Point mutations in a minibinder against a Pseudonocardiales thiol-disulfide oxidoreductase

Target sequence: MPNRMNLTAGTLVFDGDCGFCMRALGWLRVLDRDSRITTVPAQRPGAAELVDATVPECAASVRWKGADGTTAAGAEAANAALAVALGTELPVRLYRRTRTIQEAVYDWVSRHRGRLPGLTPWCRRYPGDCGRVD

Starting binder sequence: QSKEEEIKEYAKKLMQLMELMQSKKALDKKIKKKYRKEFIKIFLSFMKKFPPSYYGKFAYYFFVQ

Folding the sequences together gives this model.
């Protein structure tokens, strides 16, 4: 296996109807000093192809594609994004040691995200970006 | 409560900056960088002013409200 991830850029597809997700993305943007991460709502036409996924897959969990072509979903995707934001592989290395716990927490949060407190969802703020005309 | 109200104001200002970093204006990397720098400045100011025992109260105002 190569010694290092390509940490220079990546794309994260997120649930644009999820207010809690906007808080998580807000912290990611704070950490992403060099703006290496492109975030795209899953509801934007063509979003799934950006991360080599299908529309139902993007609806089920957050999805990631790095500059090296690697893809991830769920907690793995969150940690890959964090690694790129911080410029270090440490989040991914820690994820591998804690995978079961992190994915369980991710799944619980994902199932309950509609009831968790959050910010204005992206697709409510920018409906045109999500293929909506209101 | 002076301290509780002060922590609430830190959380409110940080949340406003986070929303600005998610606006379409922040697609301009120069504008995003400005908001990010201000966010970090205020966050570090909070951490210097309040010991860790207050971080739970900050998290309540920031994440619940």

The target is a thiol-disulfide oxidoreductase from Pseudonocardiales, and the binder is a three-helix protein of 65 residues. The site comprises a helical stretch of the target bearing M22, R23, G26, W27, R29 and V30, the following loop with D32, R33 and S35, and a later segment from P117 to Y126. In the starting design, binder helix 1 spans the helical stretch and the later segment, helix 2 covers target W27, V30 and the loop, and helix 3 ends beside target R23 and W27. None of these binders was made or assayed; all structures and outcomes are computed.

Trial 1. E19Q removes the charge from binder E19, a helix 1 residue that rests on target L119 and has a backbone hydrogen bond with target R125. Carrying E19Q, the binder probably binds about as well as the starting design, which remains the running best. Q19 keeps the L119 contact but loses the hydrogen bond, suggesting that neither that bond nor the charge contributes much here.

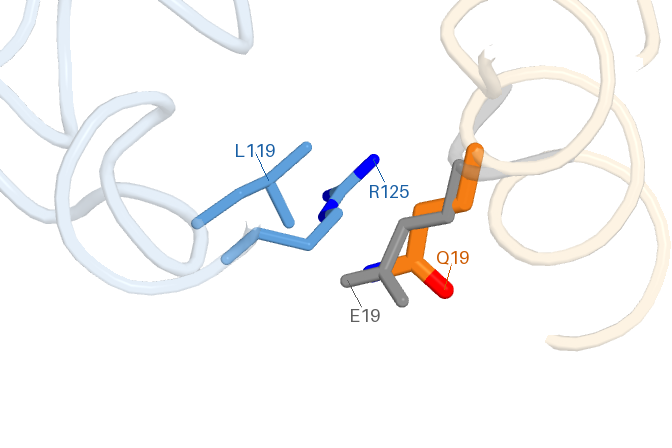
E19Q beside target L119 and R125, with the old side chain in gray, the new one in orange and target residues in blue. Here and below, any dashes link polar atoms that lie close in one sampled model; the discussion ignores those that don't recur across predictions.

Trial 2. R36D reverses the charge of binder R36, which extends from helix 2 to lie against target V30 and R33 and hydrogen-bond to the V30 backbone. Once R36D is introduced, the predicted interaction weakens sharply, and the mutation is dropped. The variant cannot be placed reliably on the target. Aspartate is short and cannot donate the hydrogen bond, so an anchor is presumably lost.

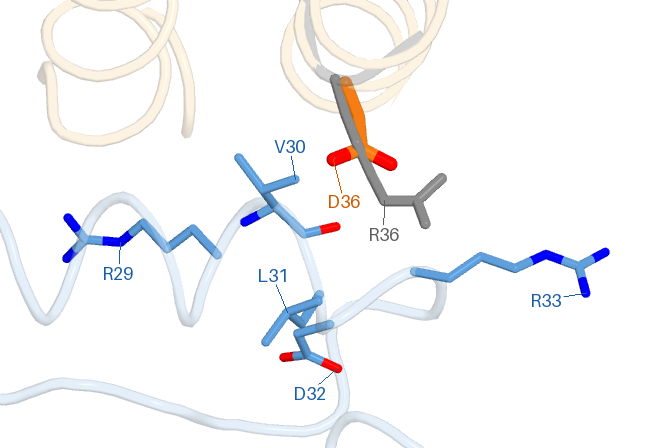
R36D, overlaid on the earlier design's pose, with target R29, V30, L31, D32 and R33.

Trial 3. I40T puts a smaller, polar residue in place of binder I40, which only grazes target V30 from helix 2. The predicted annotation for I40T is affinity-reducing, so isoleucine stays. No dependable bound structure emerges. So faint a contact does not explain the loss, although isoleucine may support the binder's own helix packing.

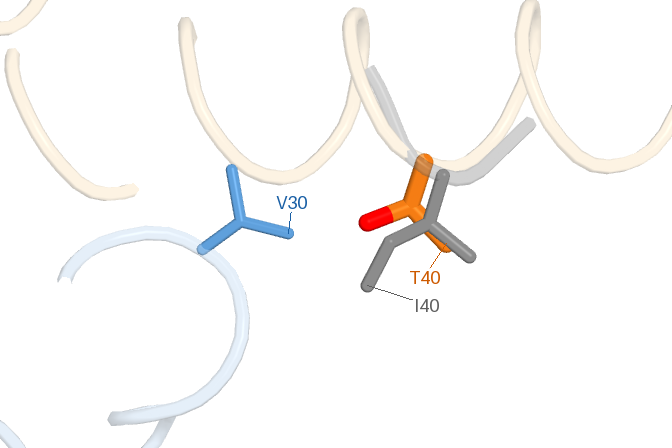
I40T next to target V30.

Trial 4. M15Q exchanges binder M15, which lies against target L119 from helix 1, for an amide of similar length. The computed call for M15Q is that binding is flat, and the running best is unchanged. Q15 leaves L119 and only brushes target R23, which implies that the methionine's nonpolar contact is worth little.

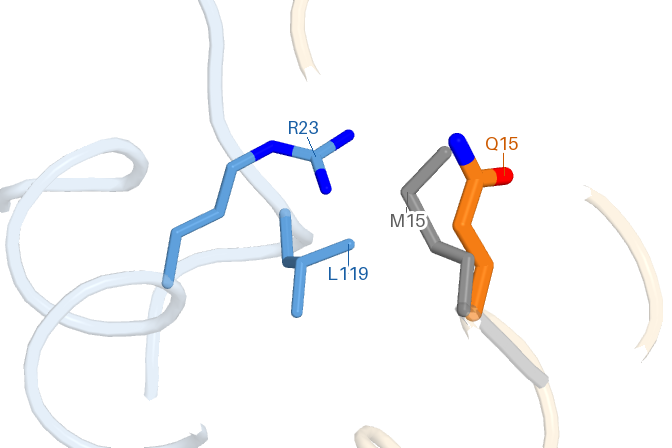
M15Q with target R23 and L119.

Trial 5. F39W enlarges the ring of binder F39, a helix 2 residue seated on target W27 and V30. F39W is expected to leave binding as is, and it is not retained. W39 covers the same residues, while binder M18 loses contact with target L119. This hydrophobic patch appears to accept a larger aromatic without rewarding it.

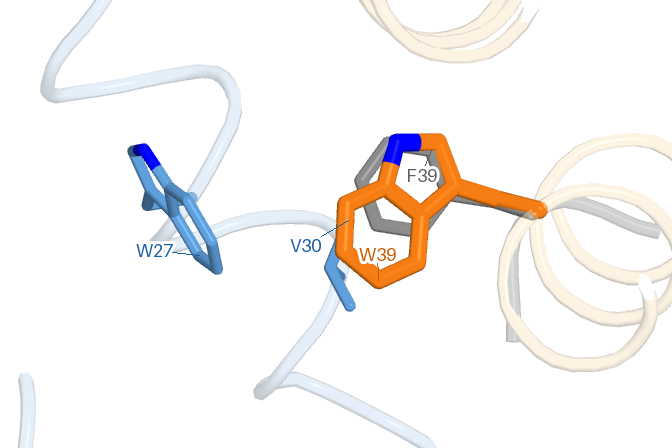
F39W with target W27 and V30.

Trial 6. M18R places a charge at binder M18, in helix 1, where methionine fits against target G26, W27 and L119. Carrying M18R, the design is probably a far weaker binder than the running best, and methionine is kept. No trustworthy placement is obtained. The likely cause is the cost of burying a charged group on a nonpolar surface.

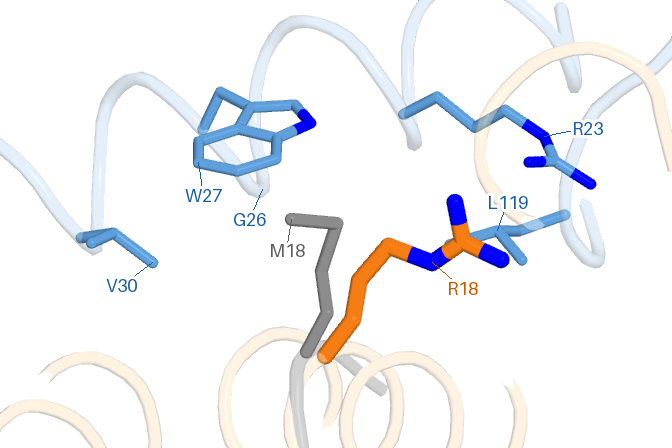
M18R, overlaid on the earlier design's pose, with target R23, G26, W27, V30 and L119.

Trial 7. V64M lengthens binder V64, which sits at the end of helix 3 in marginal contact with target R23 and P117. Once V64M is introduced, the modelled interaction persists essentially unaltered, so the running best stands. M64 merely skims P117, and a backbone hydrogen bond with target R125 shifts from binder E19 to binder Q22. The position seems too peripheral for added length to matter.

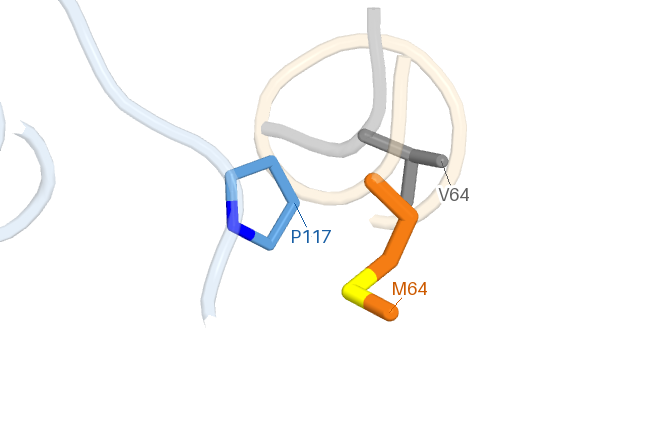
V64M near target P117.

Trial 8. Q22N shortens binder Q22 by one methylene. This helix 1 glutamine hydrogen-bonds to the backbone of target M22 and presses against target M22, G26 and R29. The predicted annotation for Q22N is strongly affinity-enhancing, and the variant becomes the running best. N22 keeps only the interactions with M22. Binder E19 gains a salt bridge with target R125 and a hydrogen bond to the target T120 backbone, and binder M21 gains a backbone hydrogen bond with target R29. A shorter side chain may let helix 1 settle more comfortably on the target.

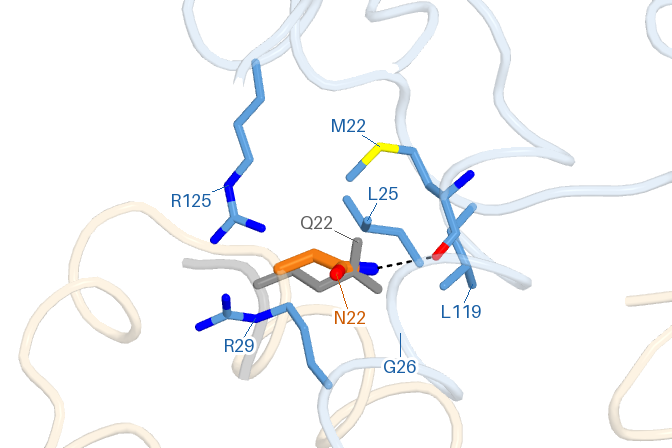
Q22N among target M22, L25, G26, R29, L119 and R125.

Trial 9. M15N installs a short amide at binder M15, which in the running best makes only glancing contact with target R23. The computed call for M15N is that binding is up, and the mutation is carried forward with Q22N. N15 hydrogen-bonds to R23, binder E19 now rests on target T120, and binder F63 loses its packing with target W27. Since glutamine brought no gain in the starting design, the benefit plausibly depends on asparagine holding its amide at a suitable distance from the arginine.

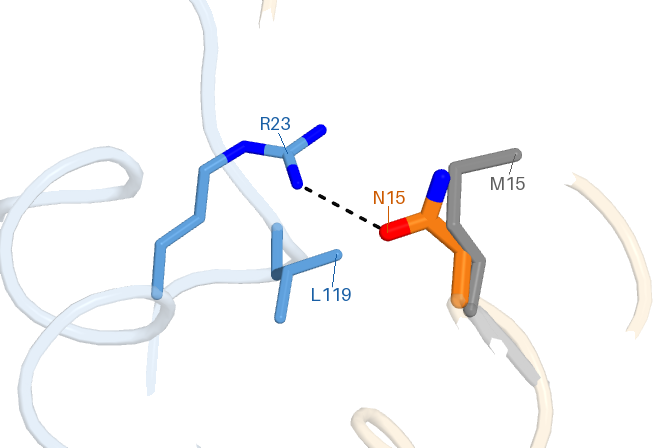
M15N with target R23 and L119.

Trial 10. N22Q restores glutamine at binder N22, which contacts target M22 and hydrogen-bonds to its backbone. N22Q is expected to weaken binding, so asparagine remains. Q22 keeps those interactions and adds contacts with target L25 and G26, but packing is lost between binder E19 and target T120 and between binder M21 and target R29. The longer side chain apparently gains contacts at its neighbors' expense.

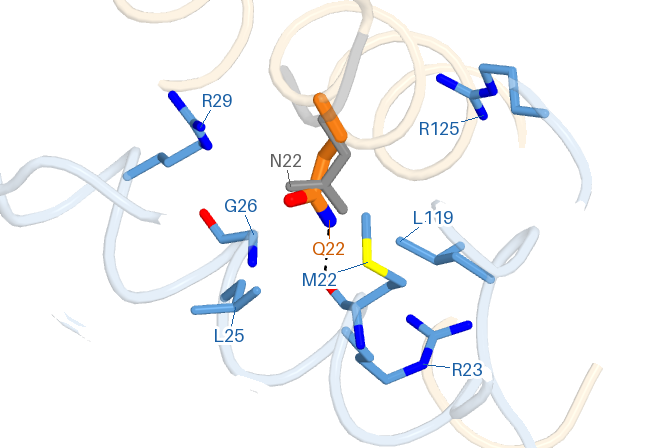
N22Q among target M22, R23, L25, G26, R29, L119 and R125.

Trial 11. R36M substitutes a long, uncharged side chain for binder R36, which still contacts target V30 and R33 and bonds to the V30 backbone. Carrying R36M, the binder probably binds far more weakly than the running best, and the variant is set aside. M36 retains only the R33 contact, while binder I40 and F43 come away from target V30 and W27, respectively. The arginine's hydrogen bond may help hold helix 2 in place.

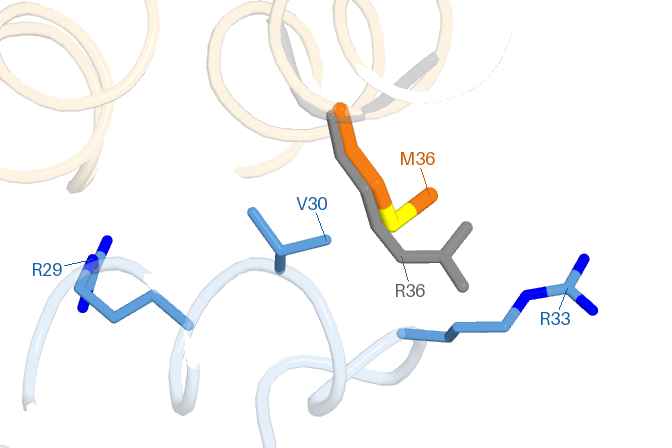
R36M with target R29, V30 and R33.

Trial 12. V64N introduces a polar side chain at binder V64, now just within reach of target P117. Once V64N is introduced, the predicted interaction stays much the same, and valine is kept. N64 touches P117 just as lightly, and binder M18 picks up a contact with target R23. As with methionine, the site seems largely indifferent to this side chain.

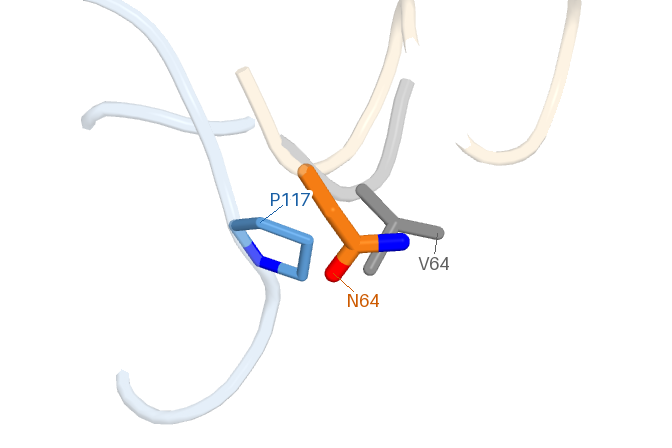
V64N near target P117.

Trial 13. N22A removes the amide through which binder N22, lying against target M22, bonds to that residue's backbone. The predicted annotation for N22A is affinity-neutral, and the running best keeps asparagine. A22 makes only faint contacts, including with target M22, L25 and G26, and a backbone hydrogen bond with target R29 passes from binder A26 to binder S23. Because alanine does about as well without an amide, asparagine's advantage over glutamine probably comes from its smaller size.

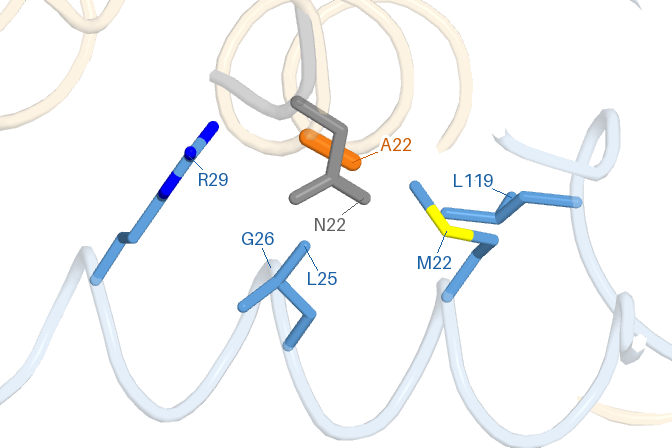
N22A among target M22, L25, G26, R29 and L119.

Trial 14. F43Y adds a hydroxyl to binder F43, whose ring meets target W27 from helix 2. The computed call for F43Y is that binding is flat, and the mutation is not adopted. Y43 makes the same contact and finds no hydrogen-bonding partner on the target, so the ring is probably the part that matters.

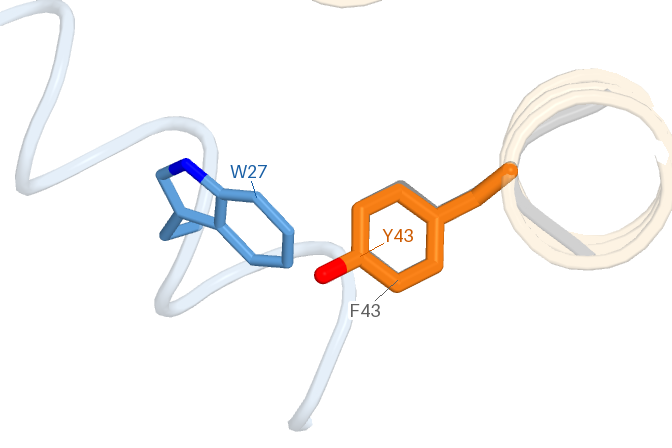
F43Y beside target W27.

Trial 15. F63N replaces binder F63, a helix 3 aromatic now leaning on target R23, with a small polar residue. F63N is expected to improve binding, and it joins M15N/Q22N in the running best. N63 scarcely reaches target R23 and P117, and binder I40 loses its packing with target V30. The contacts do not account for the gain; one possibility is that a wholly nonpolar ring is poorly suited to this spot beside a charged residue.

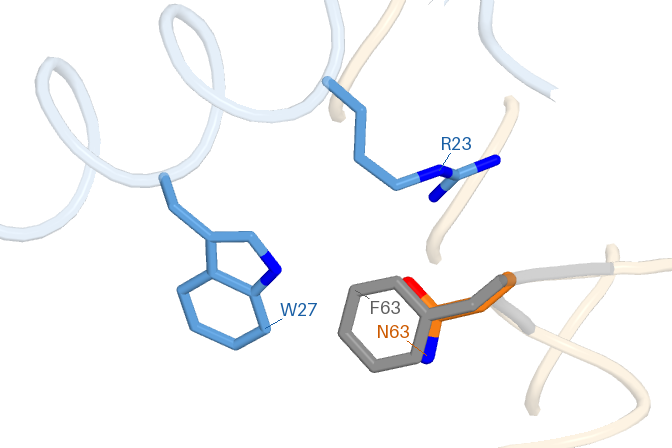
F63N with target R23 and W27.

Trial 16. E19Q is applied to a binder E19 that now contacts target L119 and T120, hydrogen-bonds to the T120 side chain and backbone, and forms both a salt bridge and a backbone hydrogen bond with target R125. Carrying E19Q, the design is probably no different a binder from the running best, which retains glutamate. Q19 preserves only the L119 contact and the backbone bond with R125. Target R29 trades backbone bonds with binder M21 and A26 for a bond to binder N22. The glutamate's polar interactions may do little more than repay the cost of removing water from its charge.

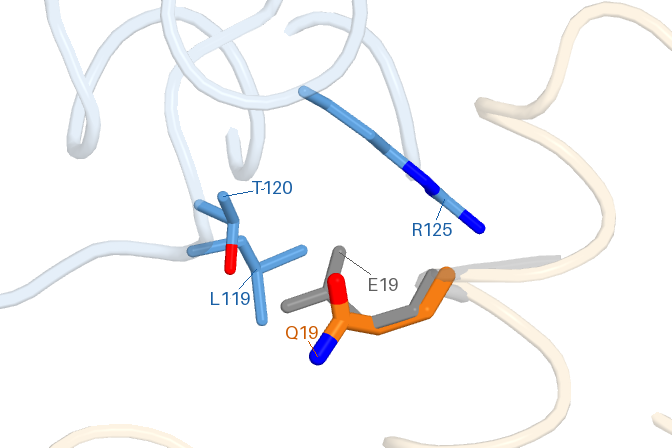
E19Q with target L119, T120 and R125.

Trial 17. R36M is repeated with binder N63 present; binder R36 again lies on target V30 and R33 and bonds to the V30 backbone. Once R36M is introduced, the modelled interaction weakens, and arginine stays. This time M36 keeps both packing contacts and only the hydrogen bond disappears. That points to the arginine's guanidinium group as something a nonpolar chain cannot replace.

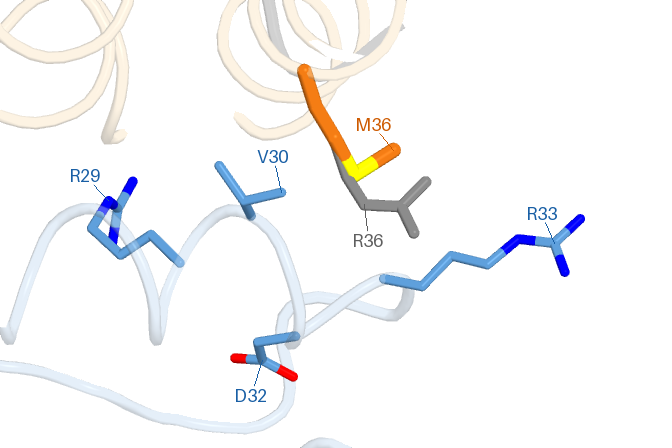
R36M with target R29, V30, D32 and R33.

Trial 18. N63Y puts a hydroxyl-bearing ring at binder N63, which has only slight contact with target R23 and P117. The predicted annotation for N63Y is affinity-enhancing, making this variant the running best. Y63 lies against R23 and hydrogen-bonds to target W27, and binder F62 also settles against R23. Target R29 leaves binder M21 and A26 and bonds to binder N22. Tyrosine plausibly combines the packing of a ring with a polar interaction that phenylalanine cannot make.

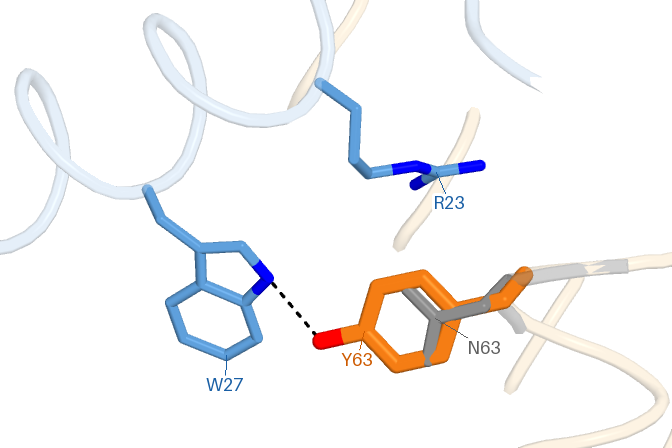
N63Y with target R23 and W27.

Trial 19. N15H substitutes an imidazole ring for the amide of binder N15, which hydrogen-bonds to target R23. The computed call for N15H is that binding is steeply down, and asparagine is retained. H15 rests on target L119 instead of bonding to R23; binder F62 loses its packing with R23, and binder N22 its bond to target R29. Methionine also lacked the R23 bond at a smaller predicted cost, so the rigid ring may additionally disturb the local fit.

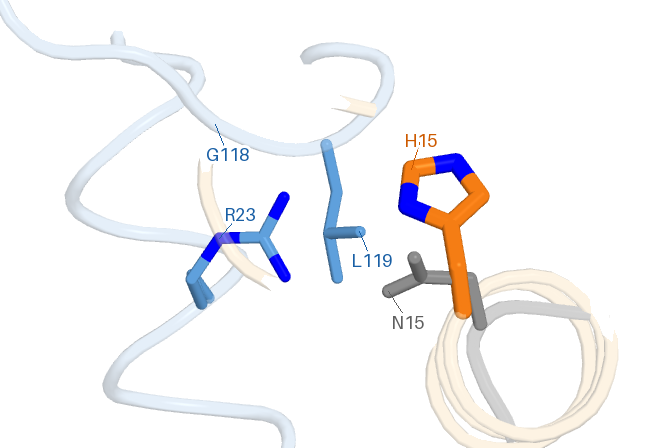
N15H with target R23, G118 and L119.

The best design overall comes from trial 18. It carries M15N/Q22N/F63Y relative to the starting design and is predicted to bind far better.

Final binder sequence: QSKEEEIKEYAKKLNQLMELMNSKKALDKKIKKKYRKEFIKIFLSFMKKFPPSYYGKFAYYFYVQ

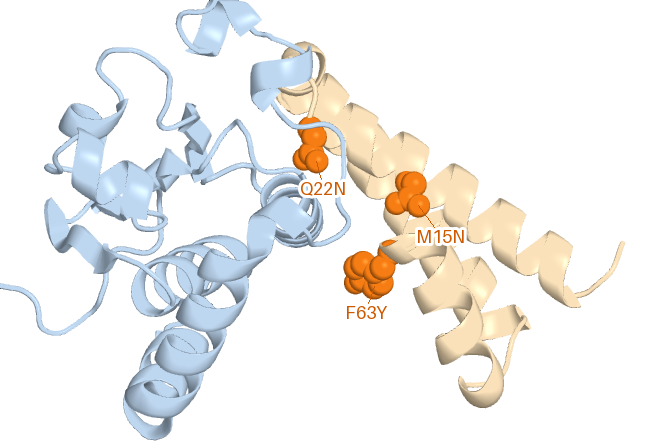
The final complex, with the target in pale blue, the binder in pale orange and the side chains of M15N/Q22N/F63Y as orange spheres.

The predictions favor a nonpolar center with well-placed hydrogen bonds around it. Binder M18, M21, F39 and F43 cover the surface formed by target G26, W27, V30 and L119, with tryptophan tolerated at binder position 39 and tyrosine at 43. Around this center, they favor arginine at binder position 36 to reach the target V30 backbone, asparagine at 15 to engage target R23, and tyrosine at 63 to meet both target R23 and W27. Binder position 22 does best with a short side chain, either asparagine or alanine. The charge at binder position 19 and the substitutions tried at 64 make little computed difference.

On the binder, the predictions disfavor arginine at 18, aspartate or methionine at 36, threonine at 40, histidine at 15 and glutamine at 22. They also indicate that more contacts need not mean tighter binding: glutamine at 22 packs against more of the target than asparagine does, yet is predicted to bind less well.